# Mutating a minibinder against a J domain-containing protein

The target was a J domain-containing protein from Dentipellis sp. KUC8613.

Target sequence: MYDTLWAYISGSSLKFNMIGWPIAIGAEGPEELTHSAIQSFVLDSRYAEGKTDRERLREAIKMWHPDKFNQRLAGRIDEEDRIMVKDGVDAVSQVLNNLLTTPGGSP

Starting binder sequence: MKKERLMEIIKELIEAFKRLGERGMYSKGDGAVFYLAIEILELLESEEDDEDRRLAKRMARYVLIYLEHQFPDNPEFVKIKEKLEEALQ

Predicted starting complex, target first:
Amino acid sequence: MYDTLWAYISGSSLKFNMIGWPIAIGAEGPEELTHSAIQSFVLDSRYAEGKTDRERLREAIKMWHPDKFNQRLAGRIDEEDRIMVKDGVDAVSQVLNNLLTTPGGSP
Amino acid sequence: MKKERLMEIIKELIEAFKRLGERGMYSKGDGAVFYLAIEILELLESEEDDEDRRLAKRMARYVLIYLEHQFPDNPEFVKIKEKLEEALQ
Repeated sequence: MYDTLWAYISGSSLKFNMIGWPIAIGAEGPEELTHSAIQSFVLDSRYAEGKTDRERLREAIKMWHPDKFNQRLAGRIDEEDRIMVKDGVDAVSQVLNNLLTTPGGSP
Repeated sequence: MKKERLMEIIKELIEAFKRLGERGMYSKGDGAVFYLAIEILELLESEEDDEDRRLAKRMARYVLIYLEHQFPDNPEFVKIKEKLEEALQ
């Protein structure tokens, strides 16, 4: 882990745990991308900047939509992690959509 | 809005993370934020369209949340976070 952060210039493949998942701590697998972790990160009131919860959720959905994610990063994902990363993106997208369609952003 | 200022701050953040790693002081998740910062810089350098700029700004806000959680008392990262907050307003 530590050495890979220095090797960016020479390396281009991203492991699952090198993706900036929308949770406050790093994720080692899709099971850590929980509803509550994503909700608390994306809707952190300290960085609302005058936006409603719904506005922030729509922005996050644009970022984590599988088509947009694949355009941005798919070619950089380590081959061994591609399935796990796809599972993670699907999990994040599903949580965000559920939050957007559930009034009040249930805890 | 000032793309050049945002790029300057993101470069400063990348160098701060490199120094942190040289001292063996990484914690869980730092690698993810380091690569997120690199993605932001690549989006800003490409200048392909306004969508890239908007995406870079959204990613930069994630960096703010991370810095607040992971480095609330580190003076170097607090200063970087404050600069980033100003640049994103």

All structures and outcomes here were predicted by computer, and none was measured at the bench.

Round 1. The binder mutations E22R, F34Y and R58L together strengthened the modelled interaction. On binder helix 3, Arg58 had rested against target Glu59, and leucine kept that contact while adding a nonpolar one with target Met63. Binder Arg22 formed a new salt bridge to target Asp3, whereas position 34 gave up target Leu5 and only grazed Tyr8. No single change could be credited, and all three were carried into the parent sequence, the best design so far.

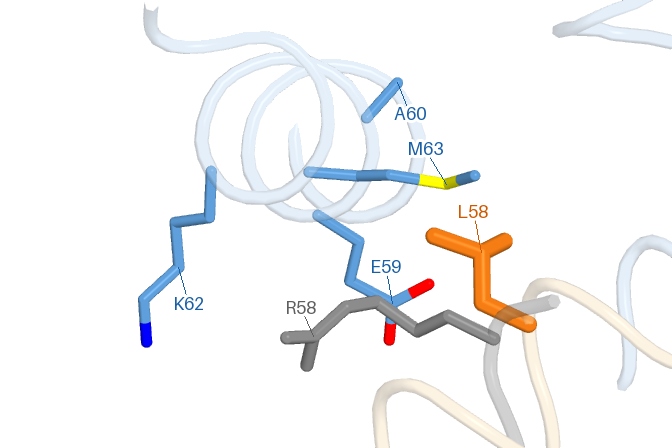
R58L beside target Glu59 and Met63, with the old side chain in gray, the new one in orange and target residues in blue. In every panel, a dashed line is a polar contact in that particular model; only those that persist from model to model count as bonds in the text.

Round 2. Y62W made the modelled interaction much weaker. Tyr62, on binder helix 3, had sat among target Pro22, Phe41, Met63 and Trp64, with a hydrogen bond to Trp64. Tryptophan kept those neighbours and also reached target Val42 and Ala60, but lost the bond. Extra bulk was apparently no substitute for the fit and polar tip of tyrosine, so the parent sequence stood.

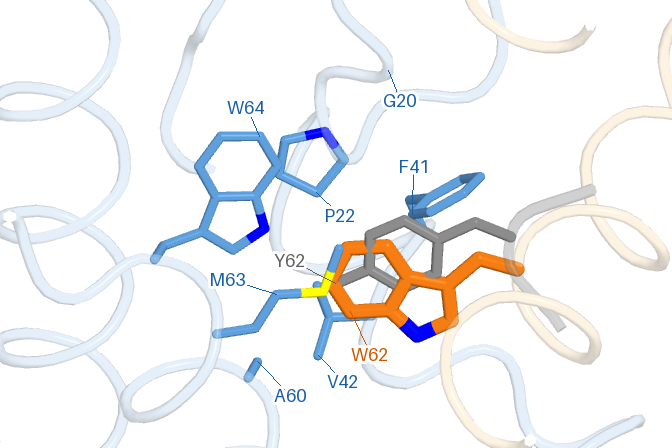
Y62W among target Pro22, Phe41, Val42, Ala60, Met63 and Trp64.

Round 3. With Y62K, predicted binding weakened. Lysine still touched target Phe41, met Gly20 and hydrogen-bonded to the backbone of Trp21, Ile23 and Ile25, but it left Pro22, Met63 and Trp64. The binder shifted, and its Glu42 lost a salt bridge to target Arg76. The new polar contacts probably could not repay the loss of a ring in this largely hydrophobic pocket, and tyrosine stayed.

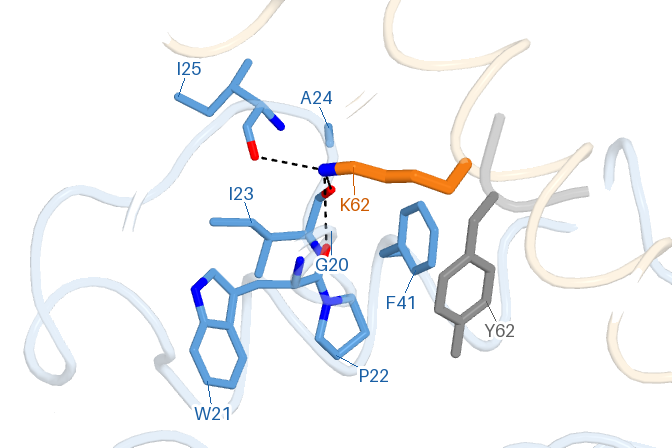
Y62K with target Gly20, Trp21, Ile23, Ile25 and Phe41.

Round 4. E68D gave a stronger modelled interaction and joined the parent sequence. Glu68, on binder helix 3, had offered only a salt bridge to target Arg46. Aspartate preserved it, lay against both Arg46 and Tyr47 of the target, and hydrogen-bonded to Tyr47. Being one methylene shorter seems to have placed the carboxylate better, although binder Tyr66 lost its hydrogen bonds to the target backbone.

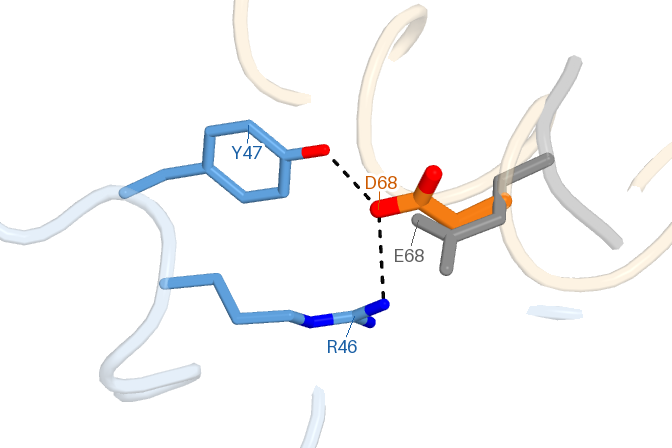
E68D next to target Arg46 and Tyr47.

Round 5. E42Q, L58H and I65N sharply weakened the modelled interaction and were dropped. In the parent sequence, Glu42 had paired with target Arg76, Leu58 had covered target Glu59 and Met63, and Ile65 had lain against target Phe41, Asp44 and Tyr47. The mutant could not be placed reliably, so its contacts were unknown. Removing a charge while making two hydrophobic positions more polar plausibly cost too much at once.

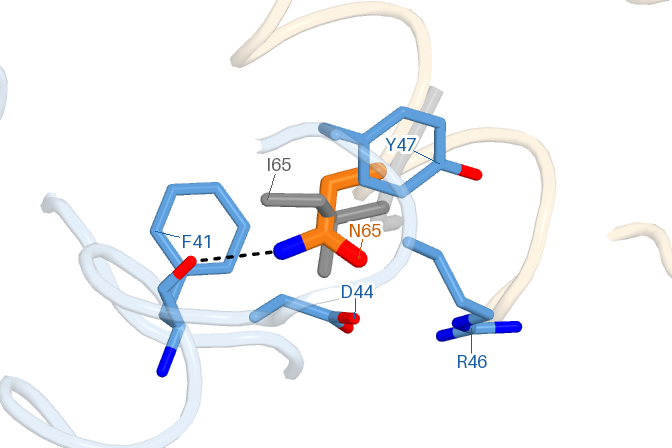
I65N with target Phe41, Asp44, Arg46 and Tyr47.

Round 6. Predicted binding fell steeply with L36I, L58E and Y66L, and none was kept. Binder Glu58 still touched target Met63, but it brought a negative charge close to target Glu59, where leucine had been neutral. Ile36 and Leu66 picked up target Gly20 and Phe41 respectively, while binder Ala32 came off target Met18. Repulsion between the glutamates was a likely contributor, though it was not tested alone.

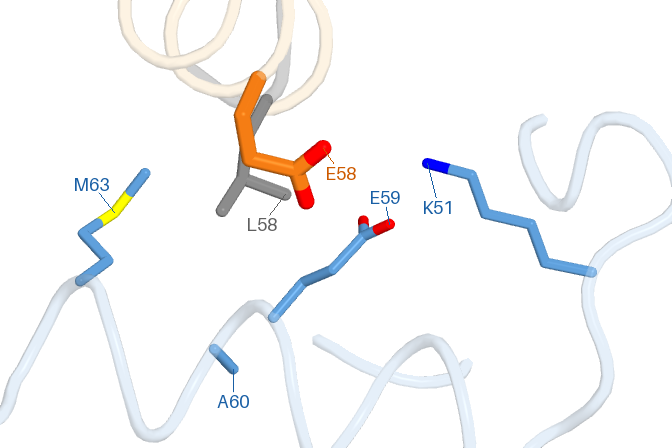
L58E near target Lys51, Glu59, Ala60 and Met63.

Round 7. The combination of E42R, R61S and L64R left the modelled interaction far weaker. On binder helix 2, Arg42 replaced the salt bridge to target Arg76 with two neighbouring positive charges, and binder Glu39 took up that pairing. On helix 3, Ser61 lost the bridge to target Glu49, which Arg64 acquired while staying on target Tyr47. The substitute pairings apparently did not compensate, and the parent sequence was retained.

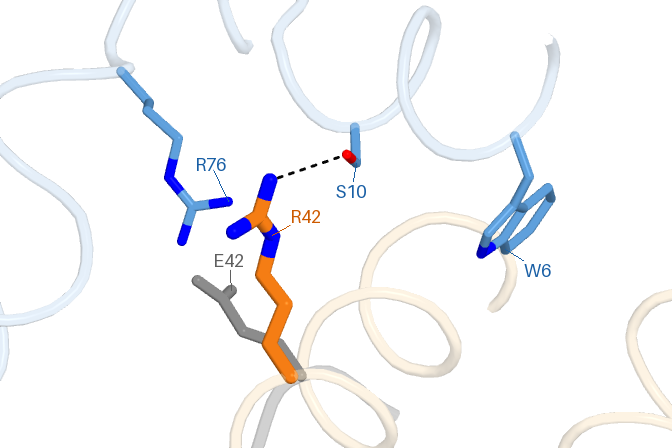
E42R with target Trp6, Ser10 and Arg76.

Round 8. M59R alone greatly weakened the modelled interaction and was discarded. Met59, on binder helix 3, had lain against target Met63 and Arg72. Arginine held on to Met63 but put its charge beside Arg72, and binder helix 2 lost contacts with target Met18. An uncharged chain probably suited this spot because it could lie along the target arginine without repelling it.

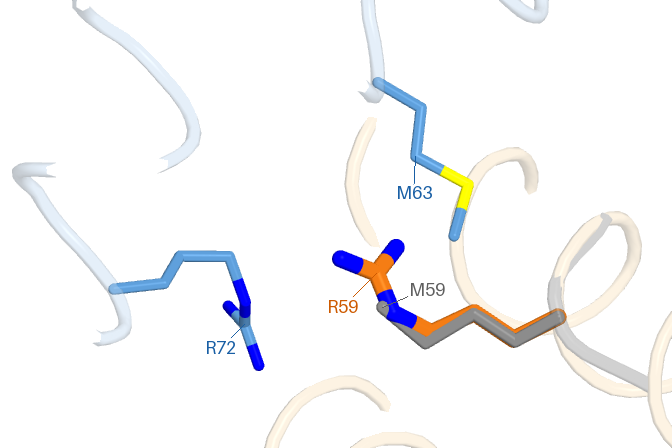
M59R beside target Met63 and Arg72.

Round 9. After K11V, L55R and L58I, predicted binding was much weaker, so the parent sequence remained. Binder position 11 had no lasting target contact in either form, and Ile58 touched the same residues as leucine. Arg55, however, abandoned target Met63 and only brushed the positively charged Lys68 and Arg72. Binder Tyr62 also lost its packing against target Trp64. Poorer hydrophobic cover of this patch may explain the result, though the mutations were not separated.

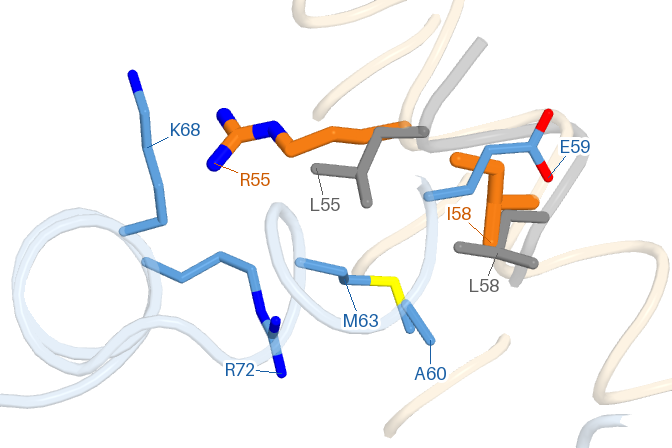
L58I and L55R with target Glu59, Met63, Lys68 and Arg72.

Round 10. K28R with H69N weakened the modelled interaction, and neither was adopted. In a binder loop, Arg28 preserved the salt bridge to target Glu32, touched Ile25 and hydrogen-bonded to the backbone of Gly26. On binder helix 3, His69 had leaned on target Ala24, which the smaller asparagine scarcely reached. Losing the ring may have outweighed the new hydrogen bond, but the arginine could also have contributed.

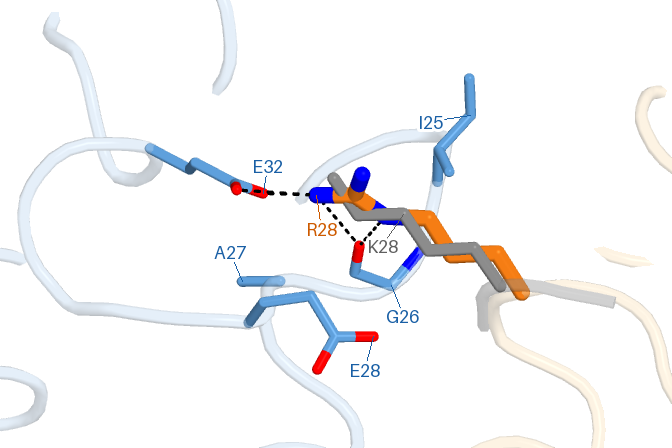
K28R near target Ile25, Gly26, Glu28 and Glu32.

Round 11. The modelled interaction got weaker with L58P and Y66H, and both were set aside. Binder Pro58 kept target Glu59 but lost Met63, and position 66 moved from target Ala24 to Phe41. Between them, binder Tyr62 no longer nestled against target Pro22 and Trp64. Proline lacks the backbone hydrogen that a helix uses for bonding, so it may have disturbed helix 3 and the seating of that tyrosine.

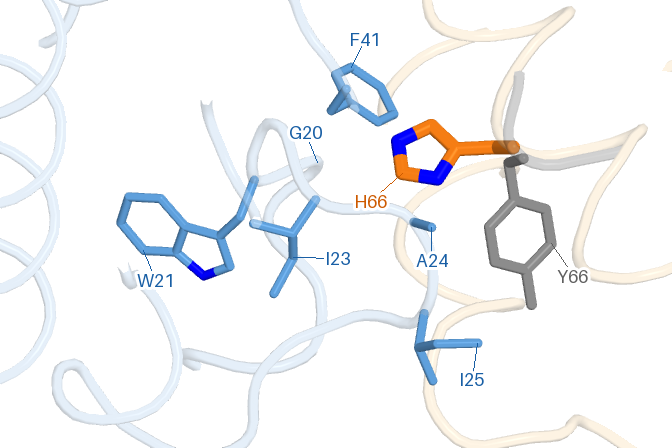
Y66H with target Gly20, Trp21, Ile23, Ala24 and Phe41.

Round 12. K28L and Y35F lowered the predicted binding strength and were not carried forward. Binder Leu28 touched target Asn17 and Glu28 but could not replace the lysine's salt bridge to target Glu32. On binder helix 2, Phe35 kept the tyrosine's contacts with target Ile9, Leu14 and Met18 and added Ser10. The missing charge therefore looked a likelier cause than the missing hydroxyl.

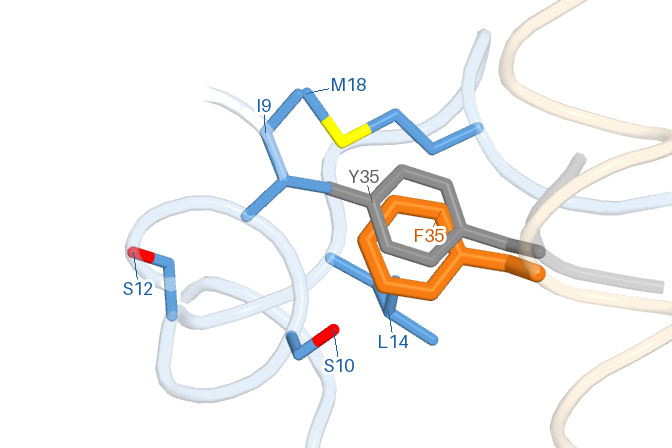
Y35F among target Ile9, Ser10, Leu14 and Met18.

Round 13. G31P and E85W made the modelled interaction stronger, and both entered the parent sequence. Early in binder helix 2, Gly31 had hardly met target Met18, whereas proline settled against target Leu5. Nearby, binder Ala32 gained a main-chain hydrogen bond with target Asn17, and binder Tyr34 reached target Trp6. On helix 4, Trp85 gave up the glutamate's hydrogen bond to target Tyr47 but spanned both Tyr47 and Glu49. A stiffer helix start, a broader aromatic surface or both may have helped.

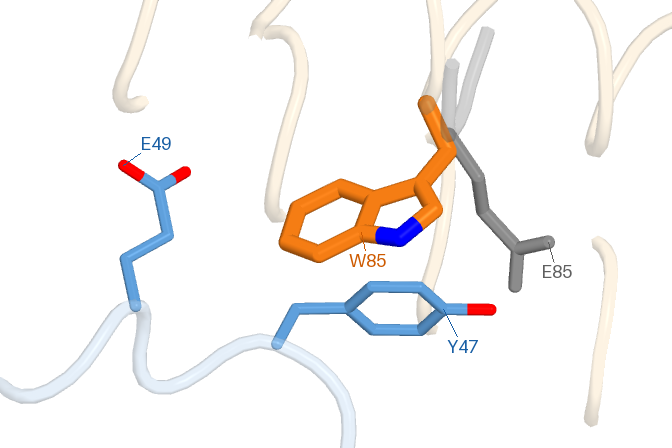
E85W next to target Tyr47 and Glu49.

Round 14. A much weaker modelled interaction followed K28H, I65Y and W85H, leaving the parent sequence as it was. Neither histidine held a stable contact, which removed the salt bridge to target Glu32 and the tryptophan's cover of target Tyr47 and Glu49. Binder Tyr65 kept the isoleucine's partners, added target Ala24 and hydrogen-bonded to target Asp44, but the binder moved on the target. Either the lost contacts or the larger ring could have been responsible.

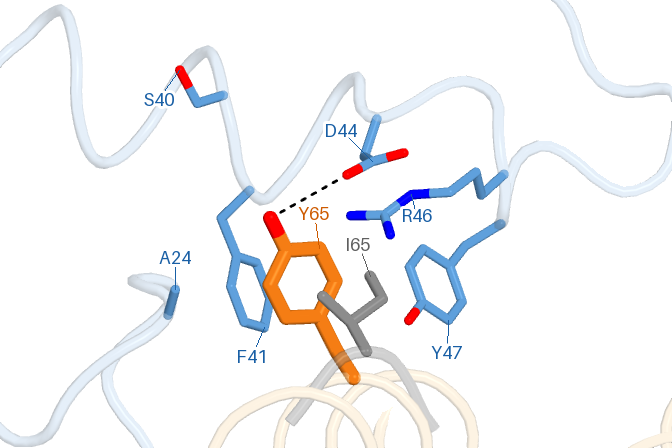
I65Y among target Ala24, Phe41, Asp44 and Tyr47.

Round 15. Y35F and R61I left the modelled interaction essentially unchanged, and the parent sequence was kept. Binder Phe35 stayed on target Leu14 and traded Met18 for Leu73 and Arg76. Binder Ile61 still touched target Tyr47, losing the arginine's hydrogen bond to that backbone and its salt bridge to target Glu59, but also removing a positive charge near target Lys51. Binder Lys57 gained a bridge to target Glu49, so gains and losses may have cancelled.

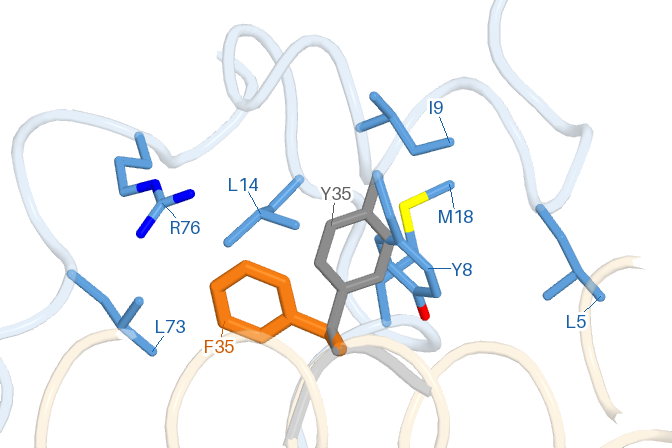
Y35F with target Leu14, Met18, Leu73 and Arg76.

Round 16. F17A weakened predicted binding and was rejected. Phe17, on binder helix 1, had only skimmed target Trp6, and alanine made no consistent contact. Elsewhere, binder Ala32, Tyr34 and Met59 lost their respective contacts with target Asn17, Trp6 and Arg72. The phenylalanine may have mattered indirectly, by supporting the helices that faced the target.

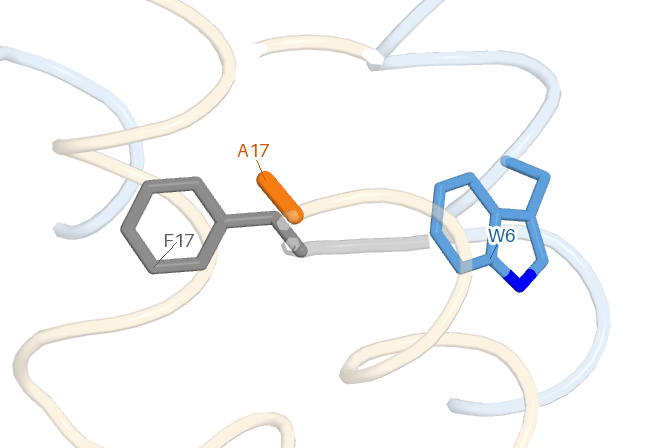
F17A near target Trp6.

Round 17. With G24I, the modelled interaction became weaker, so glycine stayed. This binder loop residue had made marginal contact with target Tyr2, and isoleucine found no regular partner. The same contacts with target Asn17, Trp6 and Arg72 disappeared as in round 16. The local contacts did not explain the result, although the loop may have needed a backbone shape that a branched residue adopts poorly.

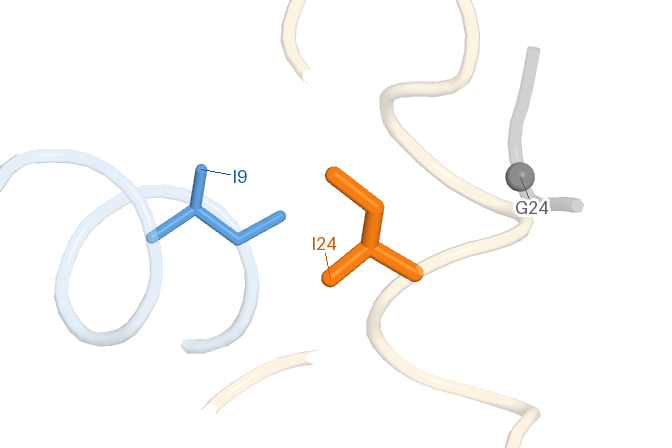
G24I near target Ile9, with the old binder laid onto the new pose.

The best design overall came from round 13 and carried E22R, G31P, F34Y, R58L, E68D and E85W. Its modelled interaction was far stronger than that of the starting binder, and its interface was predicted with confidence.

Final binder sequence: MKKERLMEIIKELIEAFKRLGRRGMYSKGDPAVYYLAIEILELLESEEDDEDRRLAKLMARYVLIYLDHQFPDNPEFVKIKEKLWEALQ

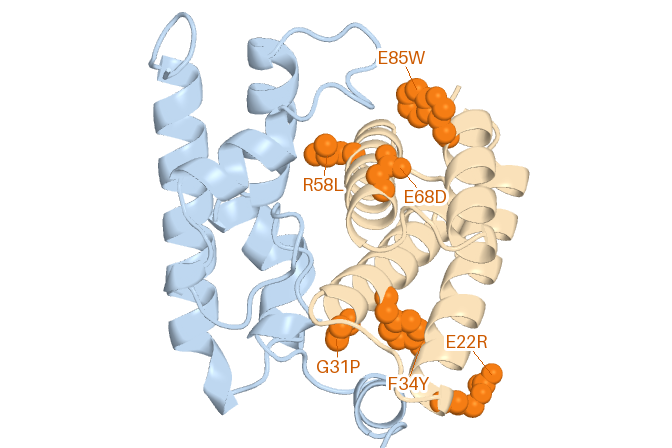
The whole final complex, with the target in pale blue, the binder in pale orange and side chains that differ from the start as orange spheres.

The predictions favored an interface built around binder helix 3. Position 62 did best with tyrosine, which fitted among target Pro22, Phe41, Met63 and Trp64 and hydrogen-bonded to Trp64, as neither tryptophan nor lysine did. Uncharged, hydrophobic Leu55, Leu58 and Met59 covered target Met63. Around target Tyr47, the preferred binder residues were Leu64, Ile65, the large aromatic Trp85 and Asp68, whose short acidic side chain also paired with target Arg46. E68D was the only gain isolated by a single mutation.

Elsewhere, the predictions favored complementary charges, with binder Lys28 facing target Glu32 and binder Glu39 and Glu42 facing target Arg72 and Arg76. Binder Pro31 against target Leu5 and an aromatic ring at position 35 against target Leu14 completed the surface, though much of this evidence came from combined mutations. The models argued against a positive charge near target Arg72 or Arg76, a negative one near target Glu59, and polar replacements in the hydrophobic patches. They also favored keeping binder Phe17 and Gly24, even though both lay at the very edge of the interface.